The target is a phosphotyrosine protein phosphatase I domain-containing protein from Corynebacterium, possibly a single domain of it: MNPDKPAVYFLCNSNCGKSQMAEALLRRRIGDAAEIRSAGVDPGERVNAEAAASVARAGADMSGAVPEPVDPAFAERARVVVVGSAVVEPILAESAVERWEIDEPSLRGIEGARRMDLIRDQIDARVAALAERLRR

The starting binder is a nanobody (VHH): EVQLVESGGGLVQPGGSLRLSCAASGGTIRNGIMGWFRQAPGKEREFVAAIDTVLGKTAYADSVKGRFTISADNSKNTAYLQMNSLKPEDTAVYYCAKERGYNYADWGQGTLVTVSS

The predicted pose of the binder on its target:
């Protein structure tokens, strides 16, 4: 284990979309410069295919990912980022996480690939800023 | 997974009101989107309303805007649909559902609303 290598843990509800997108997009930008994982507080069975297609259009890959529950040991040593509105308590204290609020386009009537691209773009903007902070 | 049970349906005259409830058990409604759908005899199930239970943001089908209000009470683990100014065209079985993985995955068994003289 390299204790100087940063660890980043993206969380959402199901780990089928938003946190998987964040993981794939950060990995695309910084590779193995950080230990990057994602999980769900209520994991689904498989990644969302439209989400996977969306990150693929941006040059990232999440197609082989499998939703996983939160690993408390990793969460304790990582920078934990909640992507969206997932409630992390009581697994983690809300004060212990960074939260990225992500607009949900379906509540504005936007569906399908455009819905996922708008979600991805919001996440990628936050990922780019995080990548810059990790370089410092 | 969450189990959802709708209630509050019944017979009501045009112009009347009903409040539907969707009680959840086996899981929380707080971490996602809750929706209401309806299905009239011989028709496909259609979207009625949705709420993000954390942020309180809502969406409505055009046919019900201004007449129906979706809400959630996270402390009671229950979503609601207030239906005002009811029309015969609102007659349907109403279903609540919870989104998981970007799909509505958990569904109730439905409650019948009949709007008739």
């Amino acid at each position: 284990m390299n204790p100087d290598k940063p660890a980043v843990y993206f969380l959402c509800n199901s780990n089928c979309g938003k946190s998987q997108m964040a993981e794939a997009l950060l990995r695309r930008r910084i590779g193995d410069a950080a230990e990057i994982r994602s999980a769900g507080v209520d994991p689904g069975e498989r990644v969302n295919a439209e989400a996977a297609a969306s990150v693929a259009r941006a040059g990232a890959d999440m197609s082989g990912a499998v939703p996983e529950p939160v690993d408390p040991a990793f969460a304790e040593r990582a920078r934990v980022v909640v992507v969206g509105s997932a409630v992390v308590e009581p697994i983690l204290a809300e004060s212990a996480v960074e939260r990225w609020e992500i607009d949900e386009p379906s509540l504005r009537g936007i569906e399908g690939a455009r819905r996922m691209d708008l979600i991805r773009d919001q996440i990628d903007a936050r990922v780019a800023a995080l990548a810059e902070r990790l370089r410092r | 997974e969450v189990q959802l049970v709708e209630s509050g349906g019944g017979l009501v005259q045009p112009g009347g009101s009903l409040r539907l409830s969707c009680a959840a058990s086996g899981g929380t409604i707080r971490n996602g989107i809750m929706g209401w759908f309806r299905q009239a005899p011989g028709k496909e199930r259609e979207f009625v309303a949705a709420i993000d239970t954390v942020l309180g943001k809502t969406a409505y089908a055009d046919s019900v805007k201004g007449r129906f209000t979706i809400s959630a009470d996270n402390s009671k683990n229950t979503a609601y649909l207030q239906m005002n100014s009811l029309k015969p065209e609102d007659t349907a079985v109403y279903y609540c559902a919870k989104e998981r993985g970007y799909n509505y995955a958990d569904w109730g068994q439905g409650t019948l609303v009949t709007v008739s003289s």

Numbering runs sequentially along each chain, without an antibody numbering scheme. At the outset, the binder's CDR1 loop meets target Asn13, Val87 and Glu104, while CDR2 meets target Ser85, Asp103 and Leu107. CDR3 reaches target Gly17, Lys18, Asn48 and the helix carrying Arg115 and Met116.

All structures here are computer models, and every binding effect is predicted from them rather than measured. Each trial makes one or more swaps in the incumbent, the best design so far, and is compared with it.

## Trial 1: E99D

Does E99D enhance binding to the target?

Result: No, predicted binding falls sharply, and the incumbent stays.

Glu99 in the binder's CDR3 forms a salt bridge with target Arg115. Aspartate keeps the negative charge but is one carbon shorter, and the variant has no reliable pose. Reach may matter in this version of the loop, though that is only an inference.

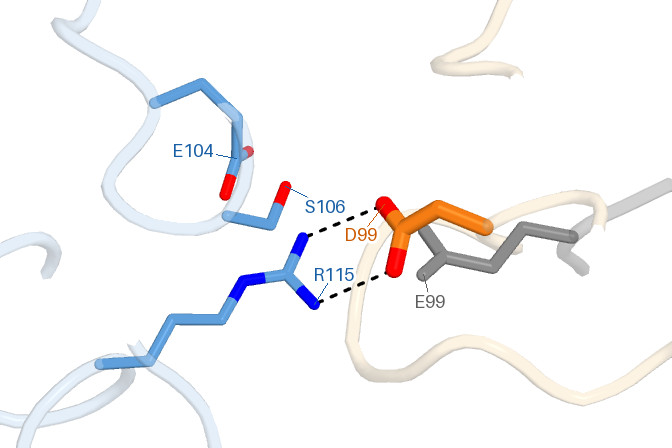
E99D near target Glu104, Ser106 and Arg115, with the old side chain gray, the new one orange and target residues blue. Dashes in these pictures mark polar contacts in a single prediction; the text follows the consensus of the predictions, so the two can differ.

## Trial 2: N31F

Should I prioritize N31F when choosing which binders to make?

Result: No, predicted binding falls, so the swap is dropped.

Binder Asn31, in CDR1, rests against target Asn13 and hydrogen-bonds to it through its own backbone. Phenylalanine replaces a small polar amide with a bulky ring, which may fit poorly here. The model cannot place this variant with confidence.

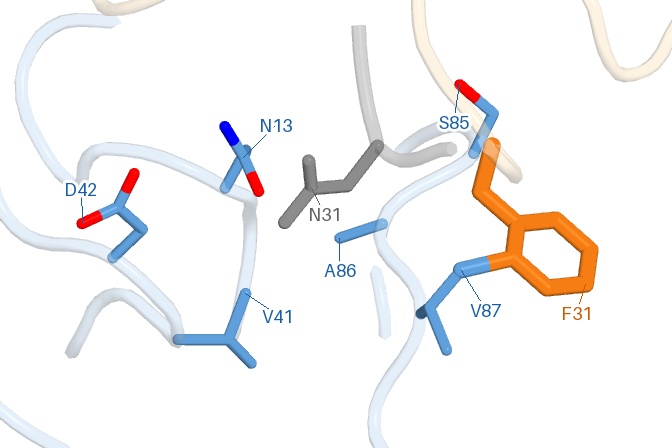
N31F with target Asn13, Asp42 and Ser85 to Val87.

## Trial 3: R30W

True or false: R30W would cost the binder some of its binding.

Result: False; predicted binding is about the same, and the incumbent remains.

Arg30 in the binder's CDR1 lies against target Val87, whereas tryptophan finds no consistent partner. That contact appears to contribute little, and a large hydrophobic ring near a valine does not automatically make a better one.

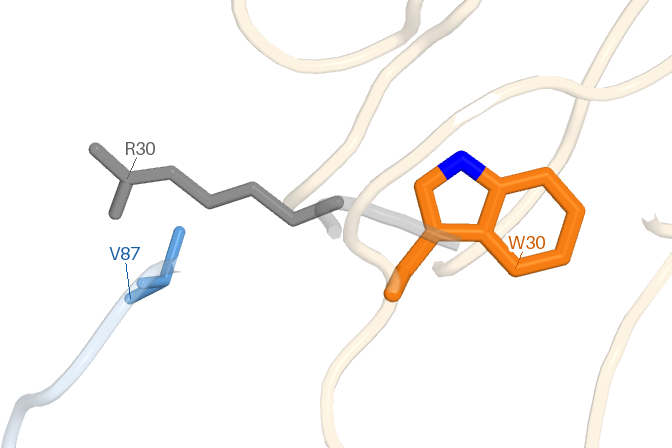
R30W with target Val87.

## Trial 4: R30F, A50M and V54L

Judge the R30F, A50M and V54L variant: does binding drop?

Result: Yes, it is predicted to drop steeply, and all three swaps are discarded.

Binder Arg30 touches target Val87. In CDR2, Ala50 only grazes target Leu107, and Val54 sits against target Ser85. All three replacements are hydrophobic, and the two in CDR2 add bulk, so crowding is possible. With no dependable pose and simultaneous changes, no single swap can be blamed.

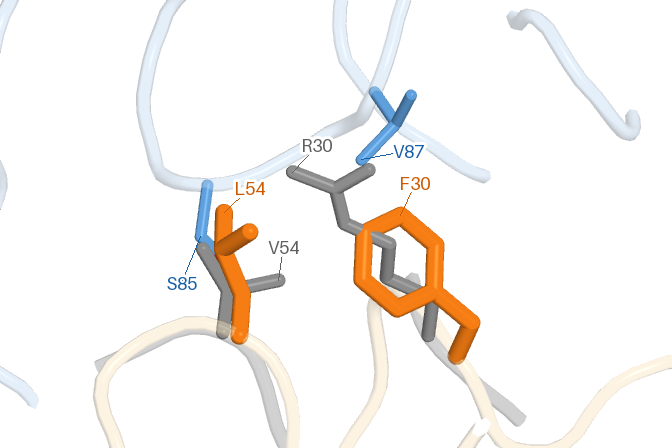
V54L and R30F with target Ser85 and Val87.

## Trial 5: A59W

Does A59W strengthen binding?

Result: No, it greatly weakens predicted binding and is not kept.

The methyl group of binder Ala59, in CDR2, meets target Leu107. Tryptophan would suit leucine chemically, but it needs far more room. The variant has no convincing pose, so a shortage of space is a plausible but unconfirmed cause.

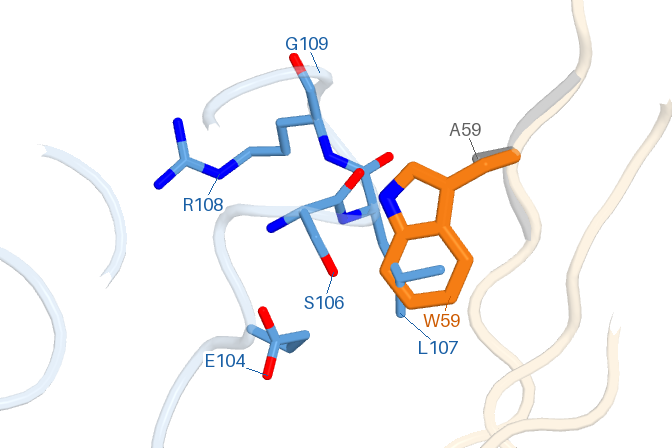
A59W laid onto the earlier design's pose, with target Glu104 and Ser106 to Gly109.

## Trial 6: Y102W

Does Y102W deserve priority?

Result: No, predicted binding is far weaker, and tyrosine stays.

Tyr102 in the binder's CDR3 nestles among target Gly17, Lys18, Asn48, Arg115 and Met116, and hydrogen-bonds to the Lys18 backbone. Tryptophan is wider and lacks the hydroxyl. No trustworthy pose emerges, which suggests that this spot needs tyrosine's shape, its hydroxyl or both.

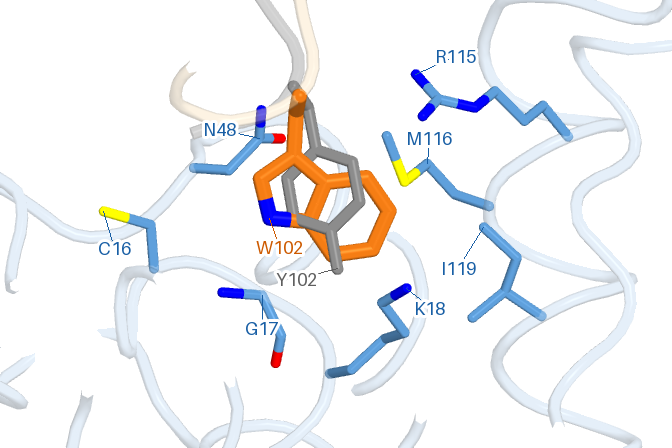
Y102W with target Gly17, Lys18, Asn48, Arg115, Met116 and Ile119.

## Trial 7: G32Y

True or false: G32Y would give up some binding.

Result: False; predicted binding improves, and this variant becomes the incumbent.

Binder Gly32, in CDR1, only brushes target Asn13. Tyrosine lies against Asn13 and hydrogen-bonds to target Asp42, a natural partner for a hydroxyl. Elsewhere, binder Arg100 gains a hydrogen bond to the backbone of target Pro43, while binder Asn31 stops packing against Asn13. The ring seems to fill free space and carry a polar tip to an acceptor.

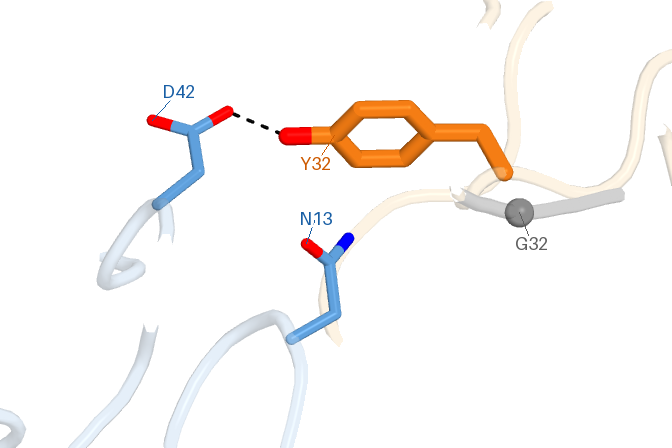
G32Y with target Asn13 and Asp42.

## Trial 8: V54S, G101N and N103R

Judge V54S, G101N and N103R together: does binding drop?

Result: No, predicted binding climbs, and all three swaps enter the incumbent.

Binder Gly101, in CDR3, offers only a backbone hydrogen bond to target Asn48. Asparagine keeps it, packs against target Cys16 and Asn48, and adds hydrogen bonds to Asn48 and the target's Arg46 backbone. An amide can both donate and accept, which suits this polar loop.

Binder Ser54 touches target Ser85 as valine does. Binder Arg103 has no lasting contact, where asparagine only skims target Asn48. Binder Tyr32 and Tyr102 lose their packing on target Asn13 and Lys18 respectively, and the bond from binder Arg100 to target Pro43 disappears. Asn101 adds the most visible contacts, but its share of the gain is not isolated.

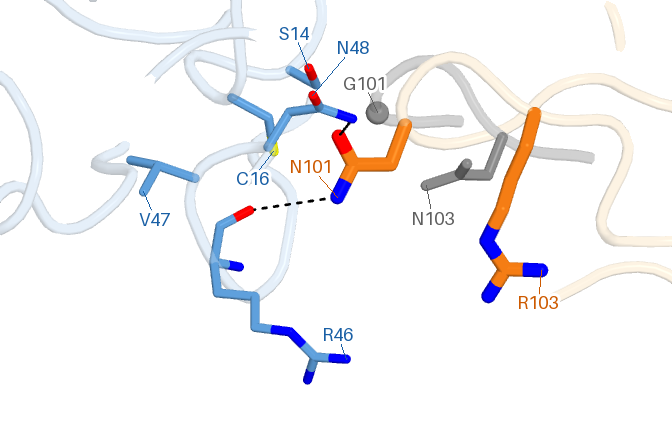
G101N and N103R with target Cys16, Arg46, Val47 and Asn48.

## Trial 9: N31F

Does N31F enhance binding in the current incumbent?

Result: No, predicted binding drops heavily, and asparagine stays.

Binder Asn31 now fits against target Asn13, Ala86 and Val87, with its backbone bond to Asn13 and a further hydrogen bond to the Val87 backbone. A phenyl ring cannot make that side-chain bond, and again the pose is uncertain. The larger penalty may reflect how much more Asn31 now does.

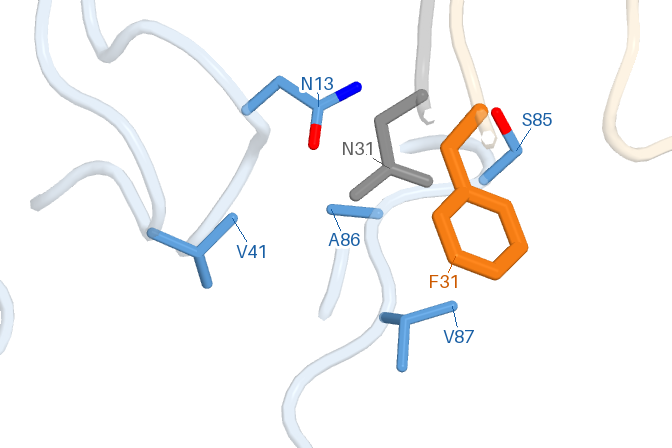
N31F with target Asn13, Val41 and Ser85 to Val87.

## Trial 10: S54T, L55F and A59K

Should I move the S54T, L55F and A59K variant up the queue?

Result: No, it is expected to bind far less well, and none of the swaps is kept.

In the binder's CDR2, Ser54 and Leu55 both touch target Ser85, and Ala59 touches target Leu107. Every swap enlarges a side chain, and lysine also brings a charge toward a hydrophobic partner. The model settles on no clear pose, and the three effects cannot be separated.

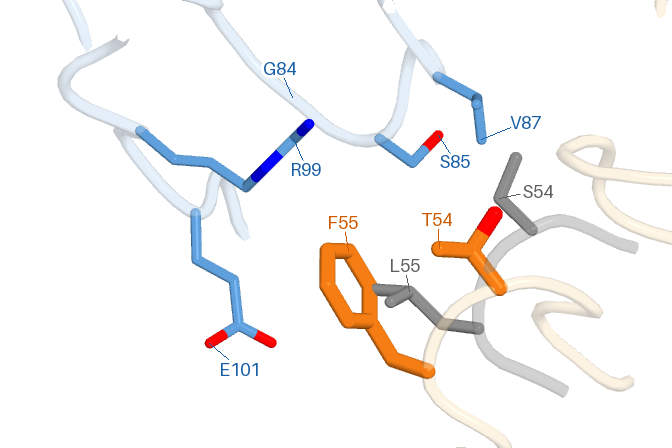
S54T and L55F with target Gly84, Ser85, Val87, Arg99 and Glu101.

## Trial 11: S54Y

True or false: S54Y would cost binding.

Result: True, the predicted loss is large, and serine stays.

Like serine, binder Tyr54 touches target Ser85, but the contacts around it change. Binder Leu55 leaves Ser85. Binder Asn31 gains packing and hydrogen bonds there, while losing its packing on target Ala86 and its bond to the Val87 backbone. The ring appears to unsettle its neighbours, and the new contacts do not compensate.

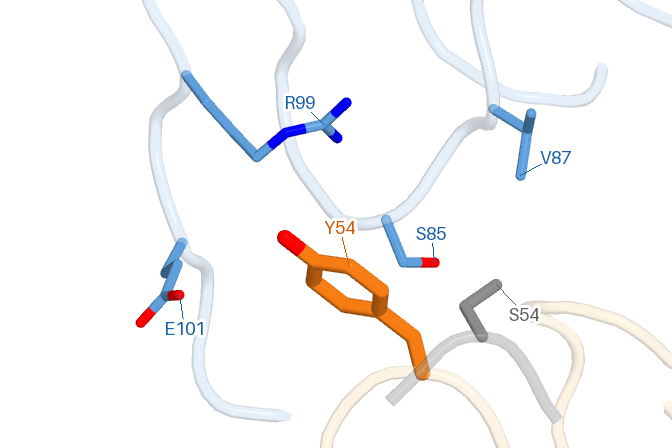
S54Y with target Ser85, Val87, Arg99 and Glu101.

## Trial 12: E99D

Judge E99D in the current incumbent: does binding drop?

Result: No, predicted binding rises, and the swap is carried forward.

Binder Asp99 keeps the salt bridge to target Arg115. Elsewhere, binder Ser54 gains a hydrogen bond to target Ser85, Lys57 packs against target Leu107, and Tyr102 adds a hydrogen bond to target Lys18.

The same swap fares badly in trial 1, but the binder has since changed at positions 32, 54, 101 and 103. Perhaps those changes let the shorter acid draw the surfaces closer. A swap's value can depend on the sequence around it.

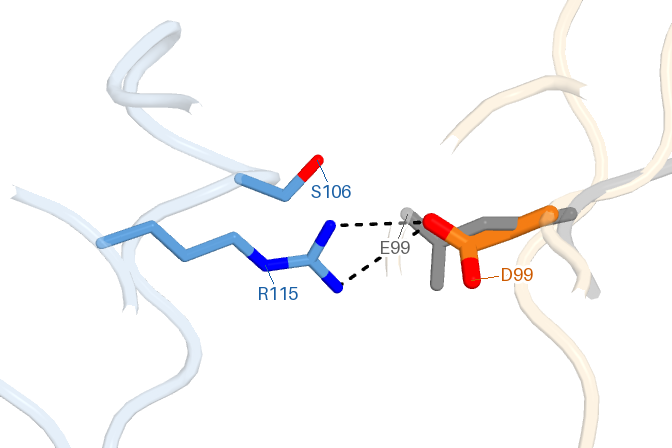
E99D with target Ser106 and Arg115.

## Trial 13: N31R

Does N31R improve binding?

Result: No, it sharply reduces predicted binding, and the incumbent stands.

Binder Arg31 keeps the contacts with target Asn13 and forms a salt bridge with target Asp42, while binder Tyr102 regains packing on target Lys18. However, asparagine's contacts with target Ala86 and Val87 vanish. Binder Arg30 also loses its packing on Val87 and a hydrogen bond to the target's Glu89 backbone, and binder Ser54 loses its bond to target Ser85. The salt bridge apparently cannot replace this hold on the target loop.

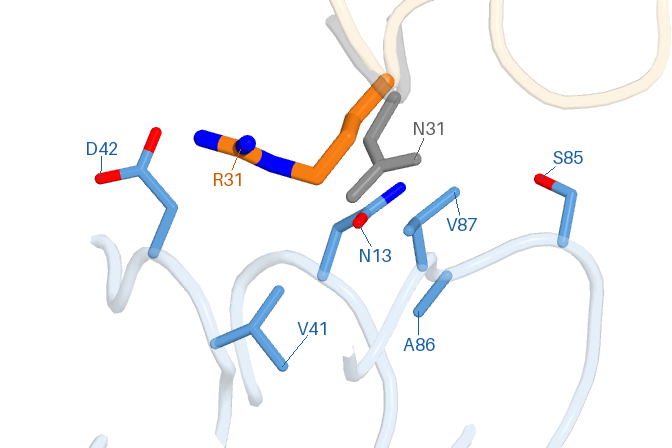
N31R with target Asn13, Asp42 and Ser85 to Val87.

## Trial 14: I33V

Is I33V worth prioritizing?

Result: No, predicted binding falls a long way, so isoleucine stays.

Binder Ile33, in CDR1, leans on target Glu104. Valine, one carbon smaller, makes no stable contact. Hydrogen bonds from binder Asn101 to the target's Arg46 backbone and from binder Tyr102 to target Lys18 also disappear. Isoleucine's extra reach may help seat the whole interface, including CDR3.

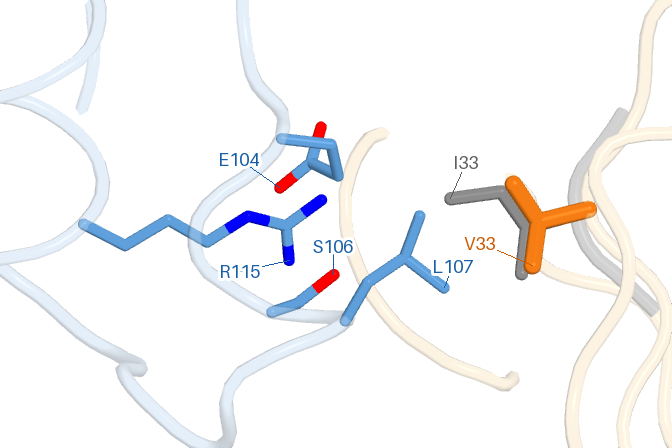
I33V with target Glu104, Ser106, Leu107 and Arg115.

## Trial 15: L55I

True or false: L55I would sacrifice some binding.

Result: False; it gains predicted binding and becomes the incumbent.

Both leucine and isoleucine at this CDR2 position of the binder rest against target Ser85. Isoleucine is the same size but branches nearer the backbone. The only other change is that binder Arg30 stops packing on target Val87, so the contacts do not explain the gain.

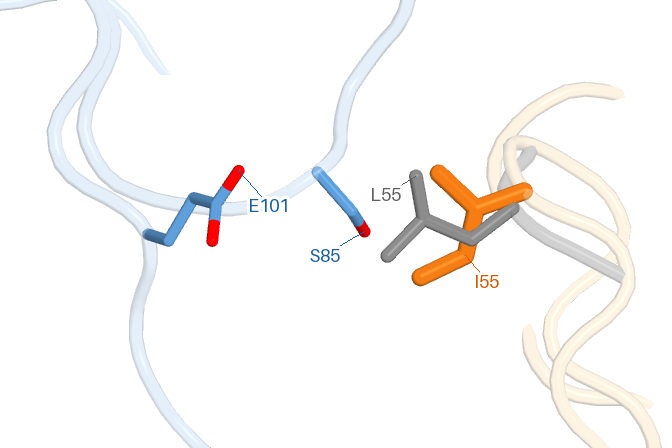
L55I with target Ser85 and Glu101.

## The resulting design

The best design overall carries G32Y, V54S, L55I, E99D, G101N and N103R: EVQLVESGGGLVQPGGSLRLSCAASGGTIRNYIMGWFRQAPGKEREFVAAIDTSIGKTAYADSVKGRFTISADNSKNTAYLQMNSLKPEDTAVYYCAKDRNYRYADWGQGTLVTVSS

It is predicted to bind far better than the starting nanobody, with a confidently modelled interface.

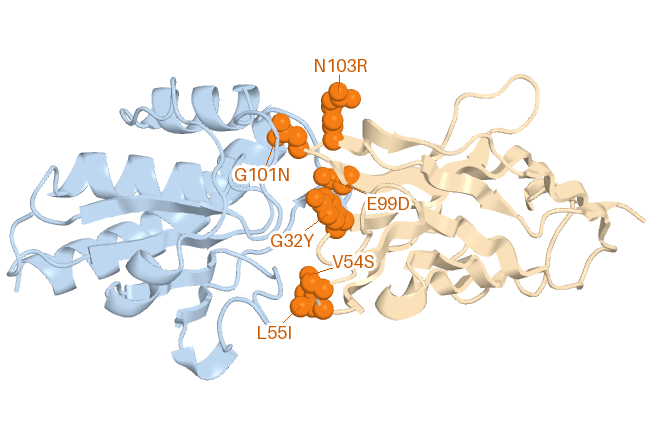
The whole final complex, with the target pale blue, the binder pale orange and side chains that differ from the start as orange spheres.

## What this target wants

In the binder's CDR3, the predictions favor tyrosine at 102, set among target Gly17, Asn48, Arg115, Met116 and Ile119 and hydrogen-bonded to Lys18. They also favor an acid at 99 facing target Arg115, with the better length depending on the surrounding sequence. Asn101 supplies hydrogen bonds to target Arg46 and Asn48, although it is tested only alongside other swaps.

In CDR1, they favor a compact amide at 31 linking target Asn13 and Val87, tyrosine at 32 reaching target Asp42, and isoleucine at 33 against target Glu104 and Leu107. Position 30 seems more tolerant.

In CDR2, the favored design surrounds target Ser85 with polar Asp52 and Ser54 and branched Ile55. Binder Lys57 pairs with target Asp103, and the small Ala59 sits against target Leu107.

The predictions argue against large side chains at binder positions 31, 54 and 59, tryptophan at 102, and valine at 33. Added bulk pays most clearly where a glycine leaves room and a polar partner lies within reach.